Nanobody variants against the IsdC NEAT domain

A helical tyrosine lies among aromatic and aliphatic side chains at a site on the NEAT domain of iron-regulated surface determinant protein C (IsdC) from Staphylococcus aureus. All structures and binding outcomes here are a model's predictions, not measurements.

Target sequence: ADSGTLNYEVYKYNTNDTSIANDYFNKPAKYIKKNGKLYVQITVNHSHWITGMSIEGHKENIISKNTAKDERTSEFEVSKLNGKIDGKIDVYIDEKVNGKPFKYDHHYNITYKFNGPTDVAG

Starting nanobody: ELQLVESGGGLVQAGGSLTVSCAASGRTFVISPVGWSRQAPGKERELVAVISARGSARYADTVKGRFTISRDNAKNTLYLQMNSLKPEDTAMYYCAAALFLSDEPDYWGQGTQVTVSG

This is the structural model for those sequences.
């Protein structure tokens, strides 16, 4: 099939250990094969704090937002649908907490573990 | 941004139960993953359990099924319920916190001693 659901998990960078970040990635993802290329579509929650994402050096292409749930879905070209692929997450928080400013600006390496169908080119 | 103070440690018989608590002060507890690490004499500190700000818990294999981590965001408190305790659970237990989706703790408490006899 040229599209379907895609099971995945987010690991701590370069490990097989589940990252805290995994909690902010909704499951499952979707995959699409189009024009001879593979894409994944990933939905994150806490979208306003997760300000950027890339997979294999490809920056996200935001394809939808749900402001009421603070979610967005982004599409990424990928080389495969099975196995580990590295990515990056940018986090920026600049809000008042208990009436005082709080600022948090960090960039993380993570590893995606995709468990897609074996009959789609990866 | 967080100050962490553990309590509830003590001496307990093998097979027994104990709850340790971590009181947090500071503005960022509700957005922090928090957890417990332990260090026995002569050993490296090891992660025991962690719970995300959204409530998802993960455990070291050595404690899975026996320990339960929980958090109360209204009271800024983290708990570890330890059941079926074994002598090898004897350690100083440290509360730790990171921010948002980080796997790396930035804040540590002073520890509370748990000693399991028998």
């Amino acid at each position: 099939a040229d599209s379907g659901t895609l099971n995945y998990e987010v690991y701590k960078y370069n490990t097989n250990d589940t990252s805290i970040a995994n909690d902010y990635f909704n499951k499952p993802a979707k995959y699409i094969k189009k024009n001879g290329k593979l894409y994944v579509q990933i939905t994150v929650n806490h979208s306003h704090w997760i300000t950027g994402m890339s997979i294999e050096g490809h920056k996200e292409n935001i394809i939808s937002k749900n402001t009421a749930k603070d979610e967005r879905t982004s599409e990424f070209e990928v080389s495969k649908l099975n196995g580990k692929i590295d990515g990056k997450i940018d986090v920026y928080i600049d809000e008042k907490v208990n009436g005082k400013p709080f600022k948090y600006d960090h960039h993380y390496n993570i590893t995606y573990k995709f468990n897609g169908p074996t009959d789609v080119a990866g | 941004e967080l100050q962490l103070v553990e309590s509830g440690g003590g001496l307990v018989q093998a097979g027994g139960s104990l709850t340790v608590s971590c009181a947090a002060s500071g503005r960022t507890f509700v957005i922090s993953p928090v957890g417990w690490s332990r260090q026995a004499p002569g050993k490296e500190r090891e992660l025991v359990a962690v719970i995300s700000a959204r409530g998802s818990a993960r455990y070291a294999d050595t404690v899975k099924g026996r320990f339960t981590i929980s958090r109360d965001n209204a009271k800024n408190t983290l708990y570890l319920q330890m059941n079926s305790l074994k002598p090898e659970d004897t350690a100083m237990y440290y509360c730790a916190a990171a921010l948002f989706l980080s796997d790396e703790p930035d804040y540590w408490g002073q520890g509370t001693q748990v000693t399991v006899s028998g």

Residues are numbered sequentially along each chain. Mutations are always in the nanobody, and each trial is compared with the baseline, the best design so far.

1. Problem: What does Thr28→Tyr + Arg54→Asn do to the starting design? Solution: It is far less likely to bind, by the model, so the baseline stays. Thr28 in CDR1 normally rests on target Phe102, while Arg54 in CDR2 lies against target Asp23, Tyr24 and His46 and hydrogen-bonds to the Asp23 backbone. The variant has no reliable placement, leaving added bulk at 28 and lost reach at 54 as possible causes.

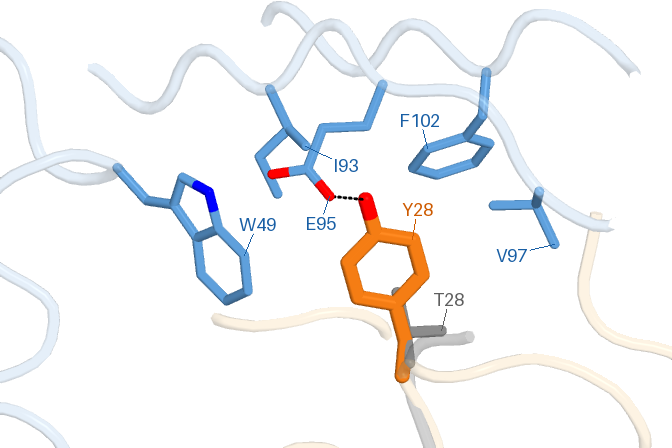
Thr28→Tyr near target Trp49, Val97 and Phe102, with the old binder laid onto the new pose, the old side chain gray, the new one orange and target residues blue. These views use one predicted model apiece and draw its polar contacts as dashes; the text goes by what most predictions agree on, which may be fewer bonds.

2. Problem: How does Arg27→Ile + Arg54→Tyr fare? Solution: The pair is computed to be unfavorable and is dropped. In CDR1, position 27 trades contact with target Val97 and a hydrogen bond to the Pro101 backbone for contact with target Lys100 and a backbone bond to Asn98. Tyr54 keeps arginine's neighbors but bonds to target Asn45 and His46 instead of Asp23. Despite a new salt bridge from Arg58 to target Asp17, nanobody Ile31, Val50 and Ser52 lose packing, which may explain the decline.

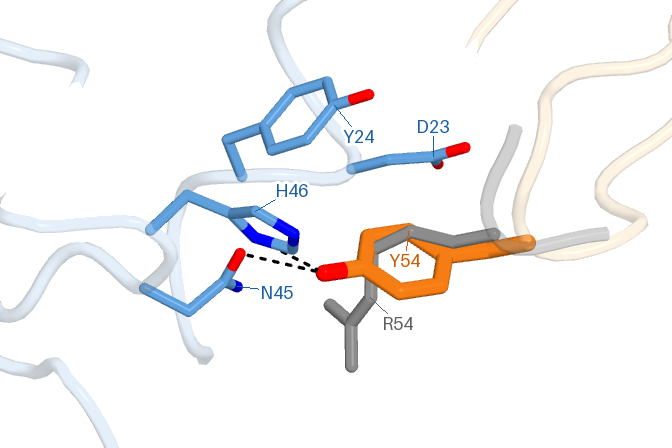
Arg54→Tyr beside target Asp23, Tyr24, Asn45 and His46.

3. Problem: What follows from Arg58→Lys + Leu101→Met? Solution: Binding becomes much less likely, by the model, and neither is kept. In the baseline, Arg58 in CDR2 touches target Thr18 and bonds to its backbone, while Leu101 in CDR3 nestles among target Ala21, Tyr24, Ile50, Val91 and Tyr108. Both mutations are chemically mild, and the new pose is too uncertain to explain the loss.

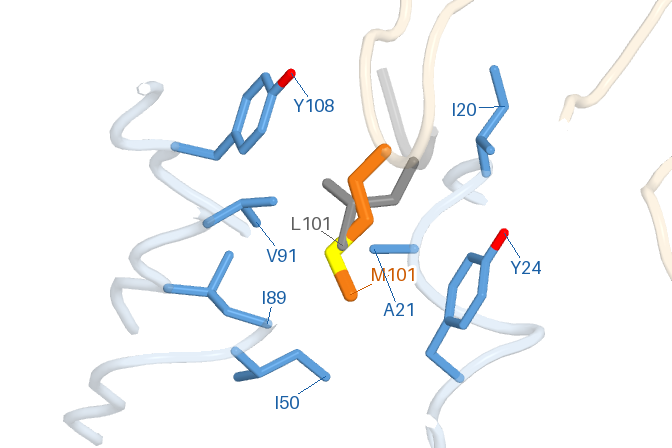
Leu101→Met among target Ala21, Tyr24, Ile50, Val91 and Tyr108.

4. Problem: What is the effect of Ser52→His + Leu99→Trp? Solution: It is computed to be strongly unfavorable, so the baseline stands. Ser52 in CDR2 hydrogen-bonds to target Asp23, and Leu99 in CDR3 leans on target Phe102 and Tyr104. Either larger ring might crowd its neighbors, though the model cannot place this variant with confidence.

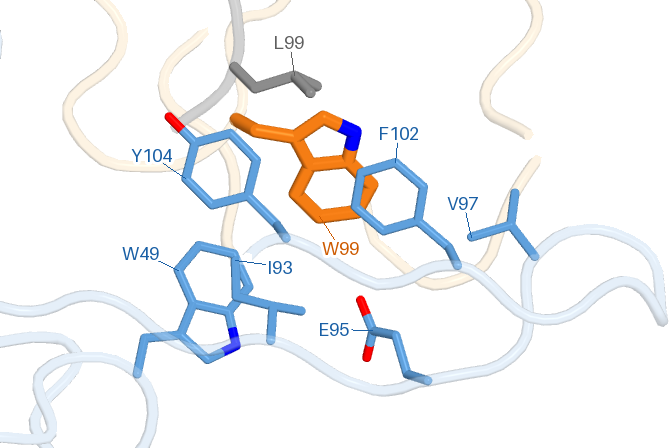
Leu99→Trp near target Trp49, Ile93, Phe102 and Tyr104.

5. Problem: How does Arg58→Tyr + Asp103→Glu compare? Solution: By the model, this variant is far less likely to bind, and it is set aside. Asp103 in CDR3 sits by target Lys12 and hydrogen-bonds to target Ser19 and the Ile20 backbone. Glutamate keeps the charge but may overshoot those partners, or Tyr58 may fit poorly by target Thr18. No dependable pose settles the matter.

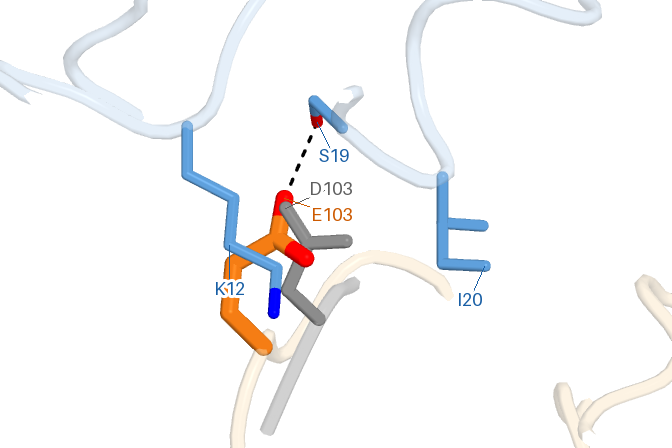
Asp103→Glu beside target Lys12, Ser19 and Ile20.

6. Problem: What happens with Arg54→Lys + Leu101→Trp + Ser102→Val? Solution: The combination is computed to be highly unfavorable and is discarded. The nanobody shifts, and Lys54 merely grazes target Asn45. Trp101 leaves target Ile50 and Val91 for Ile20, while Val102 keeps target Tyr108 and adds Ser19 and Ala21. Nanobody Thr28 and Ile31 both lose target Phe102. Tryptophan may be too large for leucine's pocket, but its effect is not isolated.

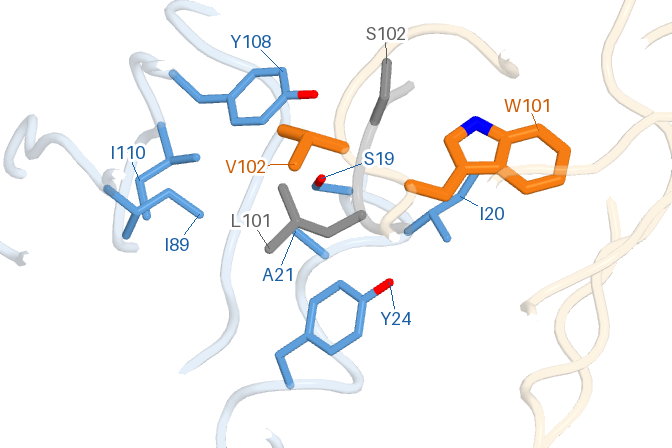
Leu101→Trp + Ser102→Val near target Ser19, Ile20, Ala21, Tyr24 and Tyr108.

7. Problem: Where does Pro33→Tyr + Ser56→Lys lead? Solution: The model makes binding much less likely, and the baseline is retained. Pro33 in CDR1 ordinarily touches target Ile20, and Ser56 in CDR2 hydrogen-bonds to target Asp23. Lysine could in principle pair with that aspartate, but both replacements need more room. Without a trustworthy pose, crowding is only a guess.

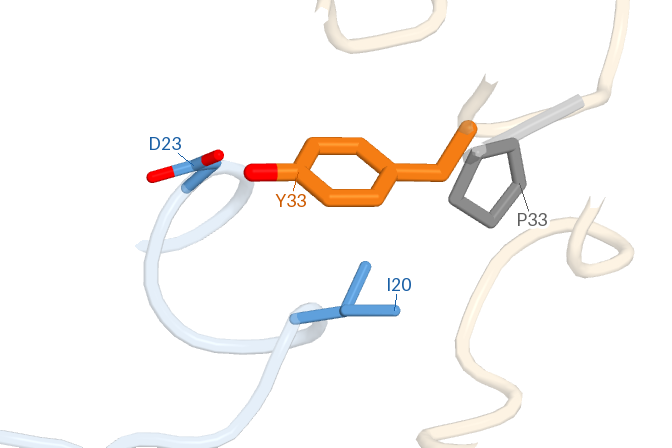
Pro33→Tyr beside target Ile20 and Asp23.

8. Problem: What comes of Leu99→Met + Asp103→Tyr? Solution: The computed effect is very unfavorable, so both are dropped. Methionine preserves the hydrophobic character facing target Phe102 and Tyr104, whereas tyrosine removes the carboxylate beside target Lys12 and Ser19. Both trials replacing Asp103 lack a credible pose, suggesting that it matters, although each includes another mutation.

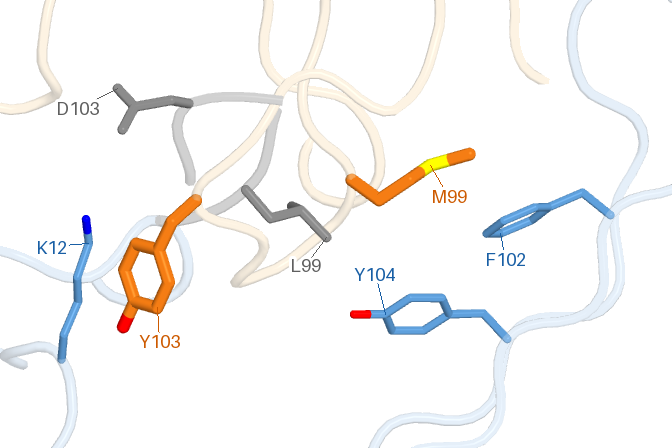
Leu99→Met + Asp103→Tyr near target Lys12, Phe102 and Tyr104, with the old binder laid onto the new pose.

9. Problem: How does Arg54→Leu + Glu104→Asp fare? Solution: The pair is computed to be favorable and becomes the baseline. Leu54 gives up the hydrogen bond to the target Asp23 backbone yet still lies against Asp23, Tyr24 and His46. A compact, uncharged side chain may suit this partly aromatic patch. Position 104 in CDR3 makes no lasting target contact either way, making Leu54 the likelier contributor.

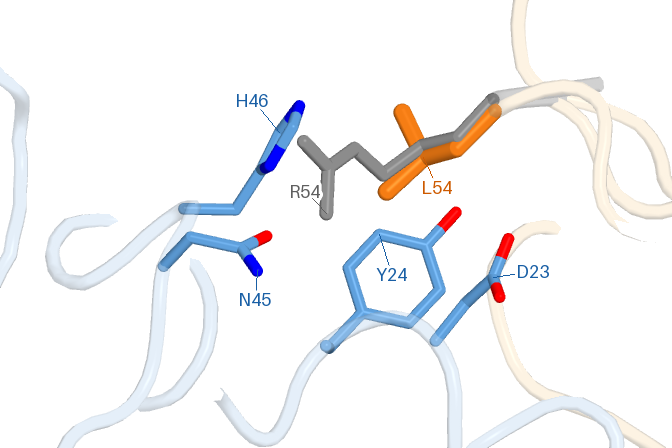
Arg54→Leu beside target Asp23, Tyr24, Asn45 and His46.

10. Problem: What does Arg58→Leu + Phe100→Pro do? Solution: The nanobody is more likely to bind, by the model, and both mutations carry forward. Leu58 still touches target Thr18, without the hydrogen bond. In CDR3, Phe100 reaches target Tyr24, His46, Trp49, Ile50, Val91 and Ile93. Pro100 instead meets target Ile93, Phe102 and Tyr104, its backbone bonding to Tyr104 and Tyr108. Neighboring Leu101 gains target Trp49 while losing Ala21 and Tyr108. Proline may hold the loop in a useful shape, but its contribution cannot be separated from that of Leu58.

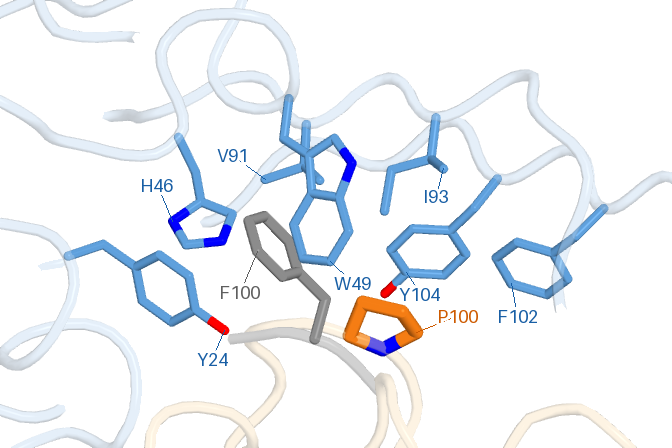
Phe100→Pro among target Tyr24, Trp49, Ile93, Phe102 and Tyr104.

11. Problem: What results from Pro33→Ala + Leu99→Gly + Leu101→Met? Solution: Predicted binding is about unchanged, and the baseline stays. Ala33 retains target Ile20, Gly99 only brushes target Tyr104, and Met101 keeps leucine's partners while adding target Ala21. Pro100 exchanges its backbone bond to target Tyr104 for one to Tyr24. Gains and losses may cancel. Methionine is tolerated here, so trial 3 may reflect Lys58 or the different surroundings.

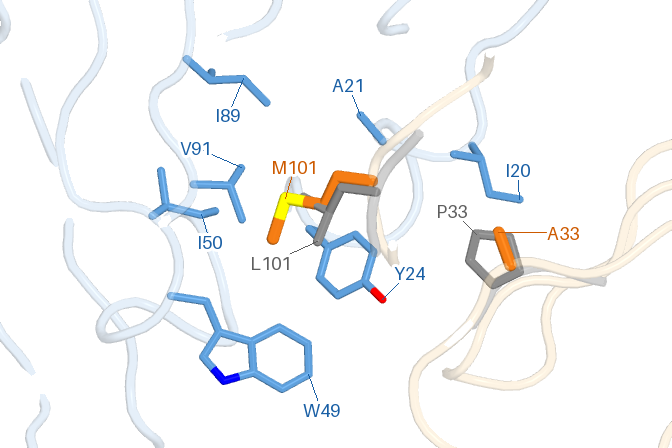
Pro33→Ala + Leu101→Met near target Ile20, Ala21, Tyr24, Trp49 and Val91.

12. Problem: How does Val30→Ser + Asp104→Glu compare? Solution: It is computed to be roughly neutral and is not adopted. Position 30 in CDR1 skims target Val97 either way, and nanobody residue 104 still has no steady partner. Arg27 loses contact with target Lys100 and Pro101 at little apparent cost. Tolerance of the restored glutamate supports the inference that Leu54 drives the gain in trial 9.

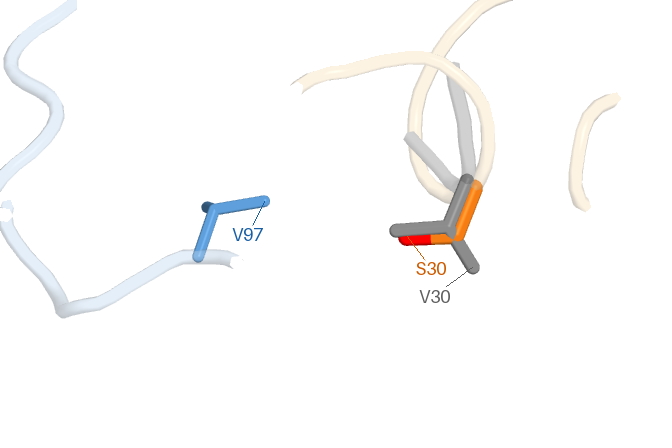
Val30→Ser beside target Val97.

13. Problem: What is the effect of Val30→Ser + Ser56→Thr + Leu99→Gly? Solution: Binding is slightly more likely, by the model, and all three join the baseline. Ser30 lightly touches target Val97 and Asn98, and Gly99 gives up most contact with target Tyr104. Thr56 hydrogen-bonds to and rests on target Asp23, just as serine does. These contacts do not explain the small gain.

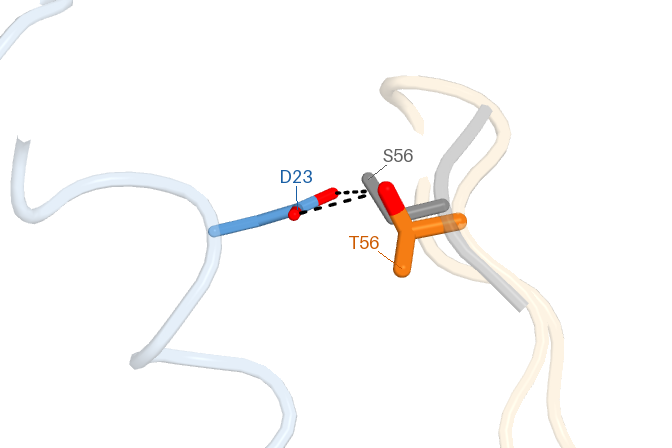
Ser56→Thr beside target Asp23.

14. Problem: What follows from Pro33→Ala + Ser52→Thr? Solution: The pair is computed to be slightly unfavorable and is left out. Ala33 stays against target Ile20, while Thr52 keeps the hydrogen bond to target Asp23 and adds packing on Ile20 and Asp23. As in trial 11, which shares Ala33, Pro100 gains target Tyr24 and Trp49 but loses Phe102 and its bond to Tyr104. Since that trial is neutral, this rearrangement alone may not explain the dip.

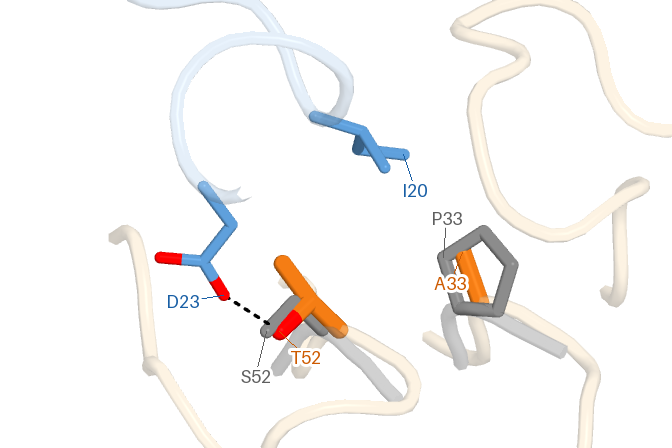
Pro33→Ala + Ser52→Thr beside target Ile20 and Asp23.

The best design comes from trial 13 and is far more likely to bind than the start, by the model, with a confidently predicted interface. It carries Val30→Ser + Arg54→Leu + Ser56→Thr + Arg58→Leu + Leu99→Gly + Phe100→Pro + Glu104→Asp.

Final nanobody: ELQLVESGGGLVQAGGSLTVSCAASGRTFSISPVGWSRQAPGKERELVAVISALGTALYADTVKGRFTISRDNAKNTLYLQMNSLKPEDTAMYYCAAAGPLSDDPDYWGQGTQVTVSG

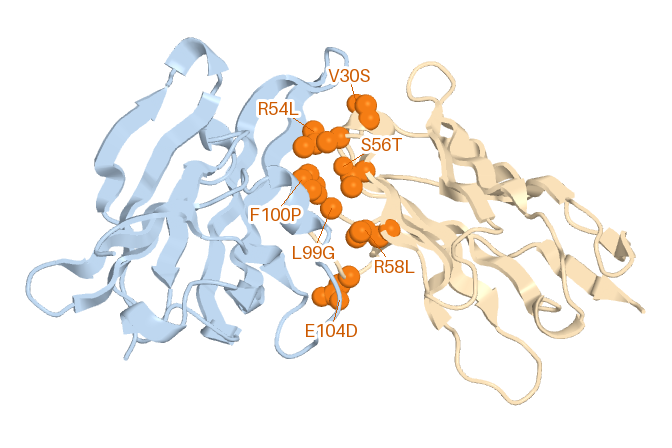
The final complex, with the target pale blue, the nanobody pale orange and side chains that differ from the start as orange spheres.

In CDR3, the predictions favor proline at 100 against target Ile93, Phe102 and Tyr104, and a medium-sized hydrophobic residue at 101 among target Tyr24, Trp49, Ile50 and Val91. They also favor keeping the short carboxylate of Asp103 beside target Lys12 and Ser19. Position 99 can do without a side chain.

In CDR2, they favor small hydroxyl residues at 52 and 56 bonding to target Asp23, leucine at 54 against target Tyr24 and His46, and leucine at 58 on target Thr18. In CDR1, Thr28 and Ile31 cover target Phe102, and a compact residue at 33 meets target Ile20. With the caution that every mutation is tested in combination, the predictions argue against replacing Asp103, putting tryptophan at 99 or 101, or adding large side chains at 28, 33, 52 or 56.